Client: The target is a bacterial MIP18 family-like domain-containing protein, and the site spans loops and helical residues. My binder is a nanobody.

Target: MDQNDPKADIIEALKQVYDPEIPVNIHDLGLIYDIDVDDGGKARILMTLTAPACPVAGILPGQVEQAAKAVEGISDAEVELVWDPPWSQERMSEEARLQLGLM

Starting binder: QVQLQESGGGLVQAGGSLRLSCAASGSISSIFLMGWYRQAPGKEREFVAGIFRGGLTLYADSVKGRFTISRDNDTVYLQMNSLKPEDTAVYYCAALQVDTGNKNEIYFYWGQGTQVTVSS

Predicted starting complex, target first:
Amino acid sequence: MDQNDPKADIIEALKQVYDPEIPVNIHDLGLIYDIDVDDGGKARILMTLTAPACPVAGILPGQVEQAAKAVEGISDAEVELVWDPPWSQERMSEEARLQLGLM
Amino acid sequence: QVQLQESGGGLVQAGGSLRLSCAASGSISSIFLMGWYRQAPGKEREFVAGIFRGGLTLYADSVKGRFTISRDNDTVYLQMNSLKPEDTAVYYCAALQVDTGNKNEIYFYWGQGTQVTVSS
Repeated sequence: MDQNDPKADIIEALKQVYDPEIPVNIHDLGLIYDIDVDDGGKARILMTLTAPACPVAGILPGQVEQAAKAVEGISDAEVELVWDPPWSQERMSEEARLQLGLM
Repeated sequence: QVQLQESGGGLVQAGGSLRLSCAASGSISSIFLMGWYRQAPGKEREFVAGIFRGGLTLYADSVKGRFTISRDNDTVYLQMNSLKPEDTAVYYCAALQVDTGNKNEIYFYWGQGTQVTVSS
């Protein structure tokens, strides 16, 4: 089977993290823009939110950080919240669109 | 359960406007998305516009810039401007509800449909 792939493992962990208002995990919703893991096992995750709402901005990045830190081989995780490019509905995966009845 | 009461359809000339409304009642606390779908004769039902509980709106490409969805409490509105003959369809209000104990169960509730006819 496949070798350990810490980026792929982080993606699987992030599929368990849900948006508090949209019942879709944040990977399928398209909130994760980039994942980088350095040689020392430090993850850097670039993400956005569907809107710049204050309560979600204070909660969801911390959940992403904790989910990434729980992955074997990850020593630390840093999450950066970005707004450019802004999230748009085109970022949702086909699975998310089907789940929400948008197709 | 959830009941949806729609109104606002009718006959209008191309370029005109209509406003649809849909009031939701019943067990509505776990509705996460309300919106509109449409079905033209001989075609499959298609998504038109939706609004999430938090206010995020979604639109089909074919209606962007012409249609606006909005919500006031448990009533959603679809303002349809610059109507075209291809917008002719039965418009259905929909509400999507998540089972509080199982995020894999999404229930669709449908209104009775309201006819929108756009003449050239």

Consultant: All structures and binding outcomes here are computed, not measured. Numbering runs sequentially along each chain, without an antibody scheme.

Client: The binder's Asn102, in CDR3, has no consistent target contact. Does Asn102Ile hurt binding?

Consultant: No, predicted binding is essentially unchanged. Isoleucine finds no partner either, which probably explains this, although binder Tyr37 gains a hydrogen bond to the backbone of target Leu100. The starting design remains the current lead.

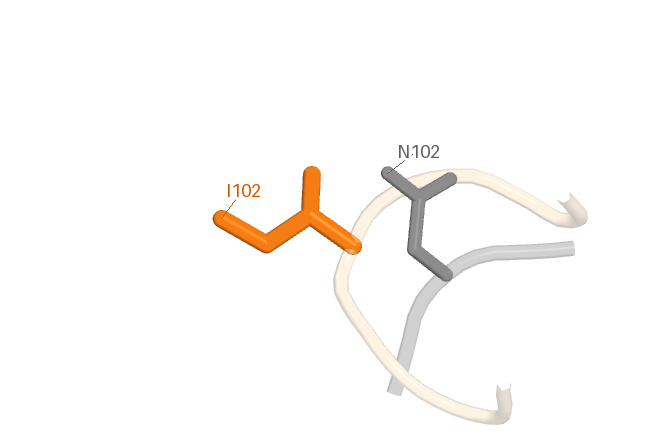
Asn102Ile, old side chain gray and new orange, with no target residue (blue in close-ups) near enough to draw. Here and below, any dashes link polar atoms that lie close in one sampled model; the discussion ignores those that don't recur across predictions.

Client: Leu56 in CDR2 rests against target Thr50 and Trp87. What happens to affinity with Leu56Tyr?

Consultant: Predicted affinity falls sharply, and no reliable bound arrangement emerges. The large ring may not fit there.

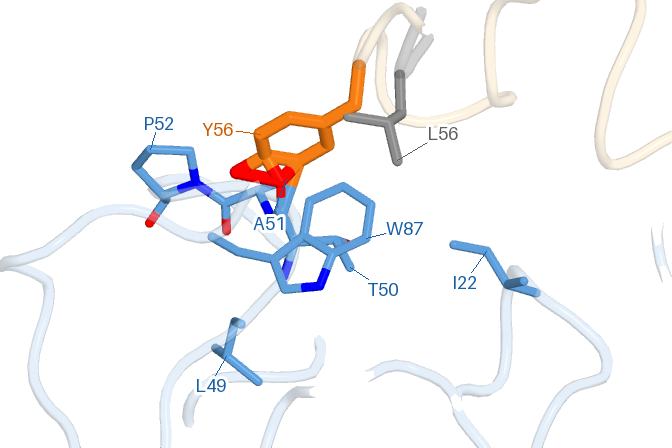
Leu56Tyr, with target residues including Thr50 and Trp87.

Client: Ile106 in CDR3 contacts target Gln99. Would Ile106Val bind any differently from the current lead?

Consultant: Yes, more weakly, by prediction. Valine only grazes Gln99, probably because it is one carbon shorter.

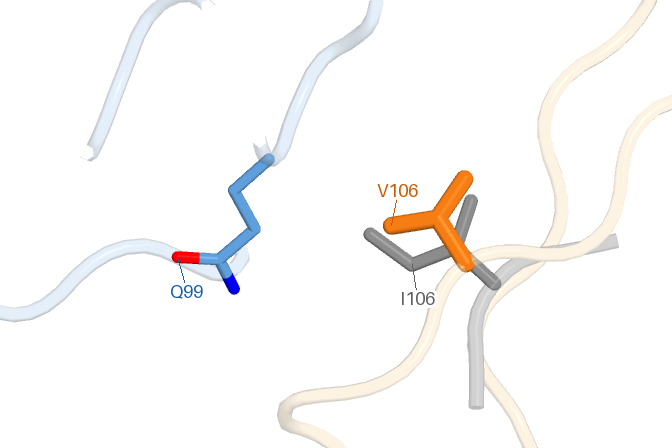
Ile106Val beside target Gln99.

Client: Phe52 in CDR2 lies against target Ile22. Does Phe52Tyr hurt?

Consultant: Yes, predicted binding suffers badly, and the binder's placement becomes uncertain. The added hydroxyl may be costly to bury against a hydrophobic surface.

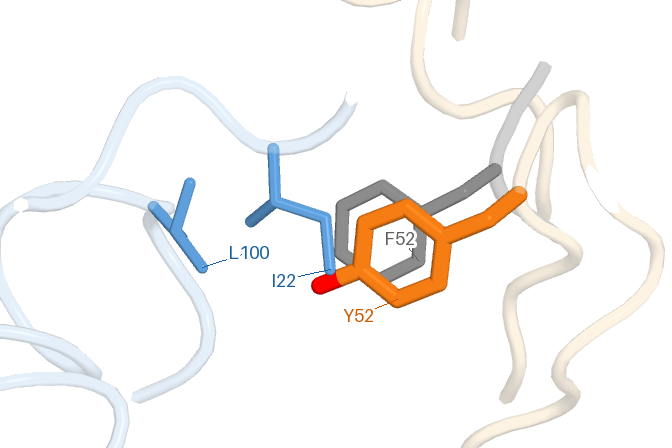
Phe52Tyr with target Ile22 and Leu100.

Client: Val98 in CDR3 touches target Pro23. What does Val98Ala do to affinity?

Consultant: Predicted affinity rises, making this the current lead. Alanine still touches Pro23. Binder Phe32 gains contact with target Ile22, binder Phe52 with target Leu100, and binder Arg53 with target Glu21, while binder Leu58 leaves target Met92. The smaller side chain may let its neighbours settle closer.

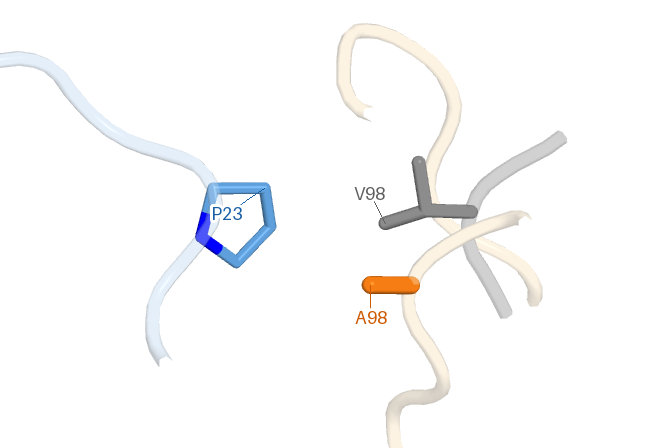
Val98Ala beside target Pro23.

Client: With Ala98 in place, binder Ile106 sits against target Pro23. Would Ile106Val change binding now?

Consultant: Yes, it is predicted to be much weaker. Valine merely brushes target Gln99, and binder Phe32 loses target Ile22. Binder Asn104 gains a hydrogen bond to target Tyr18, but isoleucine's reach seems to matter more.

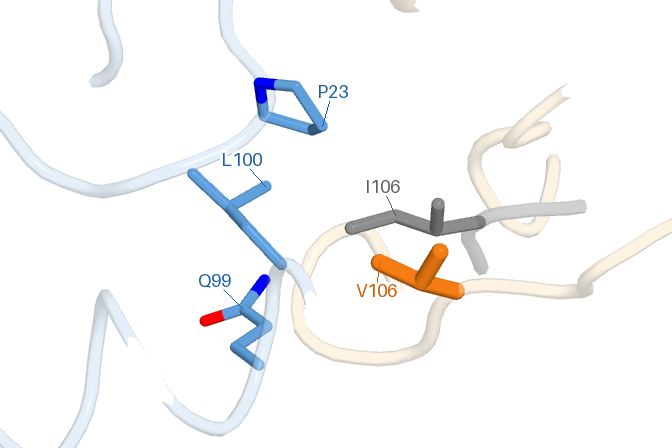
Ile106Val with target Pro23, Gln99 and Leu100.

Client: Lys103 in CDR3 just grazes target Pro23. Does Lys103Pro hurt binding?

Consultant: Yes, modelled binding weakens. Proline grazes the same residue, but binder Phe32, Phe52 and Arg53 lose the contacts that came with Ala98. Its rigid backbone may reshape the loop.

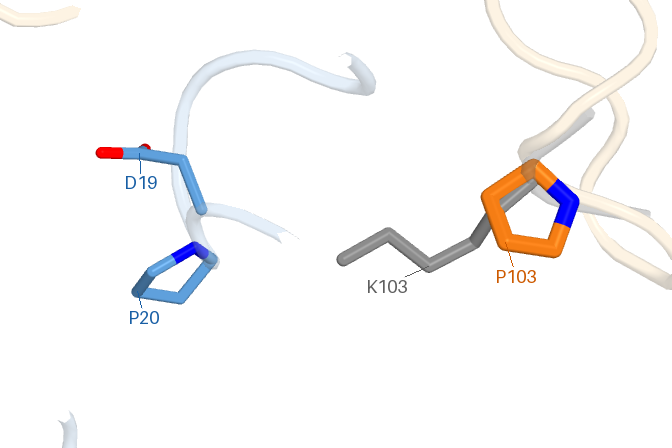
Lys103Pro with target Asp19 and Pro20.

Client: Phe108 in CDR3 covers target Gly101. How does affinity respond to Phe108Ile?

Consultant: Computed affinity drops steeply. Isoleucine holds no lasting target contact. Glycine leaves its backbone exposed, and phenylalanine's flat ring probably covers that better than a shorter, branched chain.

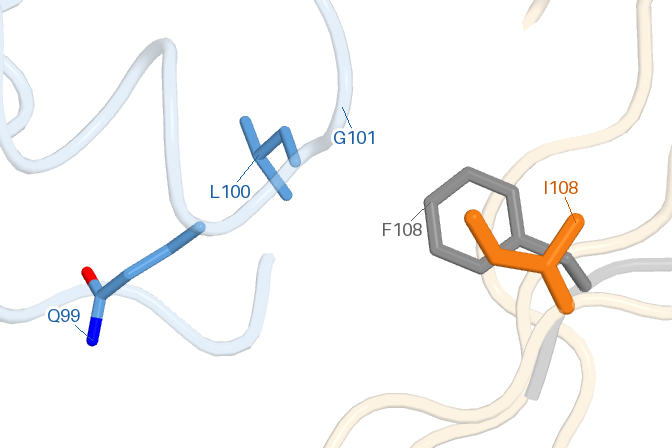
Phe108Ile with target Gln99, Leu100 and Gly101.

Client: Thr57 in CDR2 lightly touches target Trp87 and Gln89. Would Thr57Ile bind any differently?

Consultant: Yes, it is expected to bind more weakly. Those light contacts disappear, and binder Phe32 and Leu96 lose target Ile22 and Leu100, respectively. Threonine may help position CDR2.

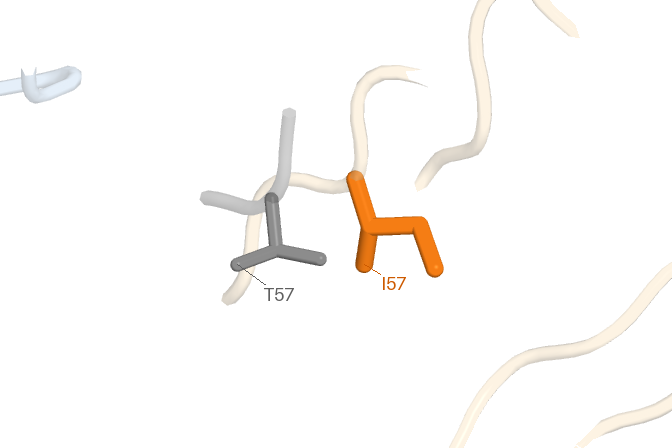
Thr57Ile, with no target residue near enough to draw.

Client: Phe32 in CDR1 spans target Ile22, Pro23 and Leu100. Does Phe32Leu hurt?

Consultant: Yes, predicted binding is far weaker. Leucine keeps only Pro23, and binder Ala98 loses its contact with that proline. Hydrophobicity alone apparently cannot replace the broad ring.

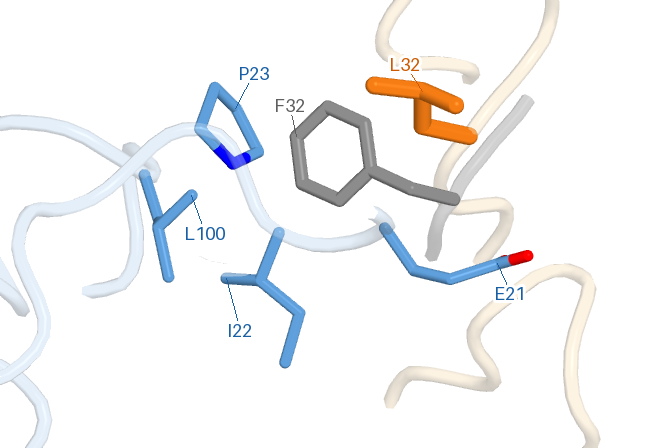
Phe32Leu with target Glu21, Ile22, Pro23 and Leu100.

Client: Back to binder Phe108, which lies over target Gly101. What happens to affinity with Phe108Tyr?

Consultant: Predicted affinity falls a long way, and the modelled complex is too uncertain to read contacts from. A ring alone is evidently not enough. The hydroxyl may crowd the target or be buried without a partner.

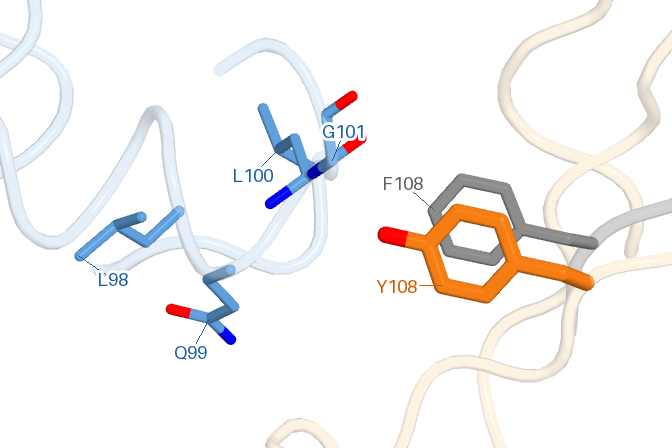
Phe108Tyr with target Leu98, Gln99, Leu100 and Gly101.

Client: Binder Ala98 meets target Pro23. Would Ala98Leu bind any differently from the current lead?

Consultant: Yes, more weakly, according to the prediction. Leucine still meets Pro23, and binder Leu58 regains target Met92, but binder Phe32, Arg53 and Leu58 lose target Ile22, Glu21 and Trp87, respectively. As with valine, extra bulk here plausibly holds the surfaces apart.

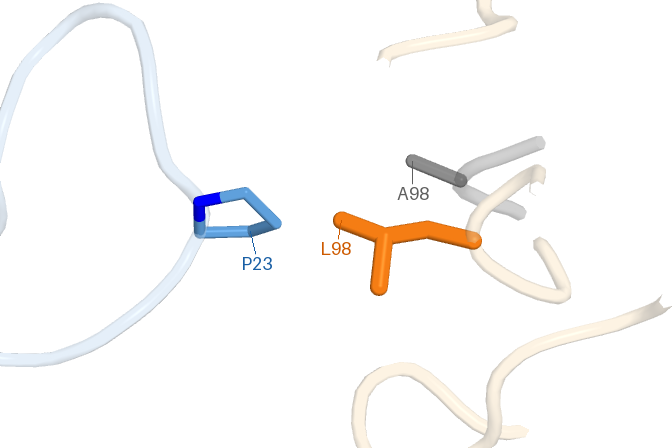
Ala98Leu beside target Pro23, with the old binder laid onto the new pose.

Client: Binder Thr57 has only those glancing contacts with target Trp87 and Gln89. Does Thr57Glu hurt binding?

Consultant: Yes, computed binding weakens. Glutamate finds no regular partner. Binder Lys103 picks up target Tyr18, but binder Phe32 loses target Ile22 and binder Leu58 loses target Trp87. Both a hydrophobic and a charged replacement disturb contacts elsewhere, which suggests that threonine has a supporting role.

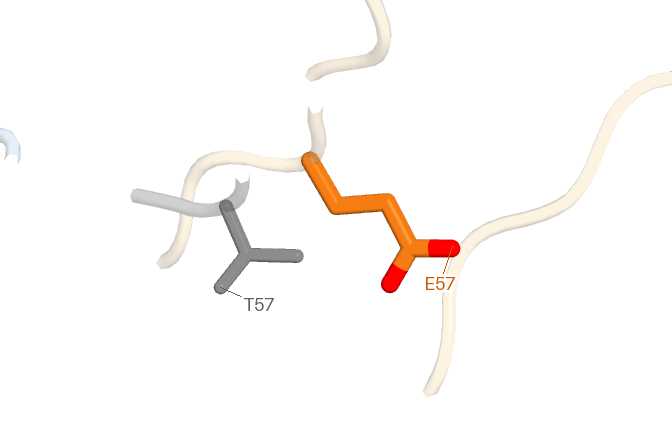
Thr57Glu, with no target residue near enough to draw.

Client: The ring of binder Phe32 bridges target Ile22, Pro23 and Leu100. What does Phe32Thr do to affinity?

Consultant: Modelled affinity falls. Threonine only skims target Glu21 and Pro23, and binder Ile106 comes away from that proline. The side chain is probably too small to span the patch.

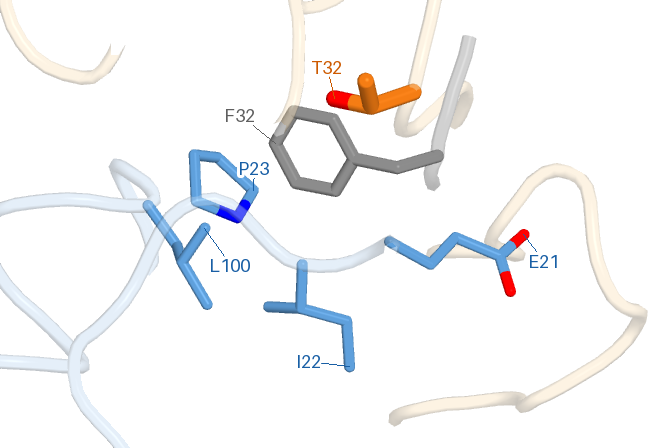
Phe32Thr with target Glu21, Ile22, Pro23 and Leu100.

Client: Would Phe32Ser, replacing that same ring on that same patch, bind any differently from the current lead?

Consultant: Yes, it is predicted to bind more weakly. Serine retains target Pro23 but not Ile22 or Leu100, again pointing to the value of the ring's reach. The contacts do not clearly explain why leucine fares worse than these small polar residues.

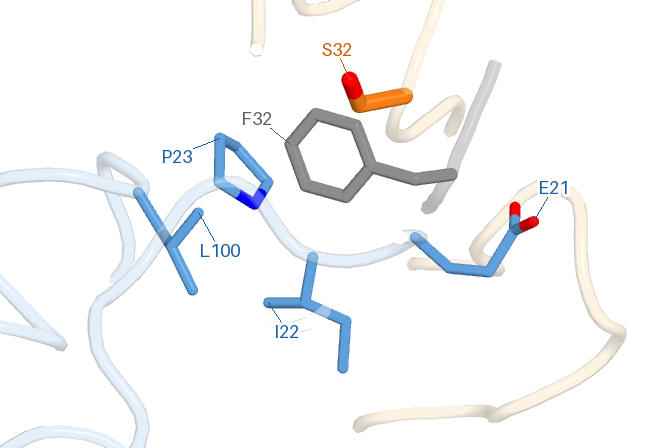
Phe32Ser with target Glu21, Ile22, Pro23 and Leu100.

Client: In the current lead, binder Phe52 touches both target Ile22 and Leu100. Does Phe52Lys hurt?

Consultant: Yes, predicted binding is much weaker, and this trial yields no trustworthy placement of the binder. Burying a charge between two hydrophobic side chains is likely to be expensive.

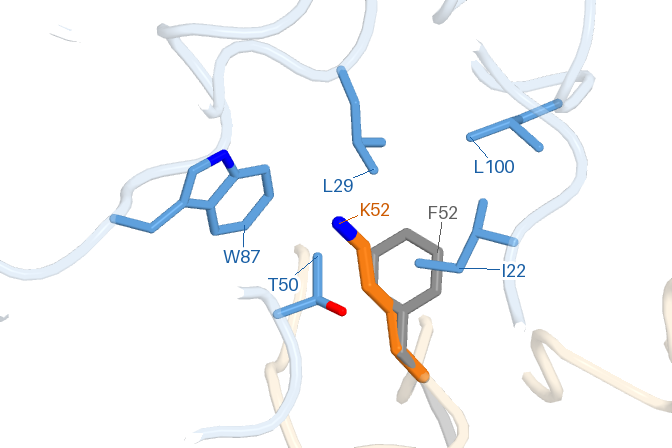
Phe52Lys laid onto the earlier design's pose, with target residues including Ile22, Trp87 and Leu100.

Client: Binder Leu56 still leans on target Thr50 and Trp87. What happens to affinity with Leu56Pro?

Consultant: Predicted affinity rises, and this becomes the current lead. Proline keeps both contacts. Binder Phe52 now reaches target Trp87, while binder Leu58 leaves it and binder Arg53 leaves target Glu21. The compact ring may steady CDR2 and make room for Phe52, in a space where tyrosine seems too large.

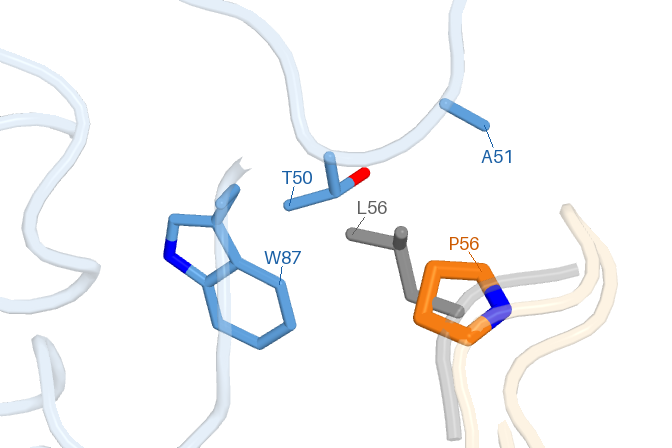
Leu56Pro with target Thr50, Ala51 and Trp87.

Client: Which design is best overall?

Consultant: The one carrying the mutations Leu56Pro/Val98Ala. It is predicted to bind far better than the starting design, with moderate confidence in its modelled interface.

Final binder: QVQLQESGGGLVQAGGSLRLSCAASGSISSIFLMGWYRQAPGKEREFVAGIFRGGPTLYADSVKGRFTISRDNDTVYLQMNSLKPEDTAVYYCAALQADTGNKNEIYFYWGQGTQVTVSS

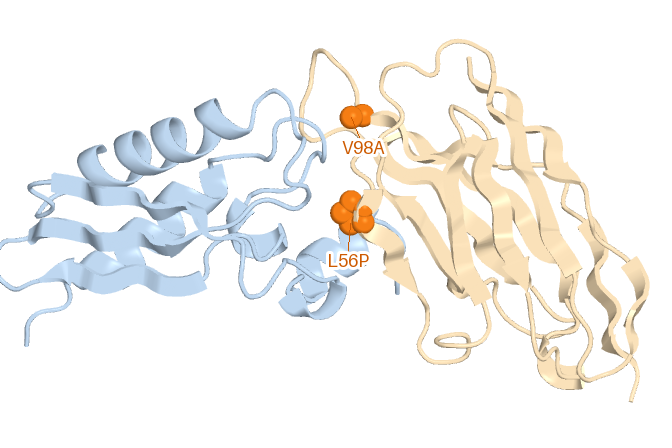
The whole final complex, target pale blue and binder pale orange, with the Leu56Pro/Val98Ala side chains as orange spheres.

Client: So what does this target want from a binder?

Consultant: The predictions favor a close, largely hydrophobic fit built on three binder phenylalanines. Phe32 covers target Ile22, Pro23 and Leu100, Phe52 meets target Ile22, Trp87 and Leu100, and Phe108 lies over target Gly101. Beside them, compact residues do best: binder Ala98 against target Pro23, and binder Pro56 against target Thr50 and Trp87. Smaller is not always better, since binder Ile106 is preferred over valine.

Polar contacts surround this core. Binder Tyr37, Tyr59 and Asn104 form hydrogen bonds with target Gly101, Gln89 and Tyr18, respectively, and binder Lys64 makes a salt bridge with target Glu90, though no trial tests these directly.

On the binder, the predictions argue against a hydroxyl or a positive charge at 52, tyrosine or isoleucine at 108, losing the ring at 32, and extra bulk at 56 or 98. They also favor keeping Thr57 and avoiding proline at 103, even though those positions hardly meet the target.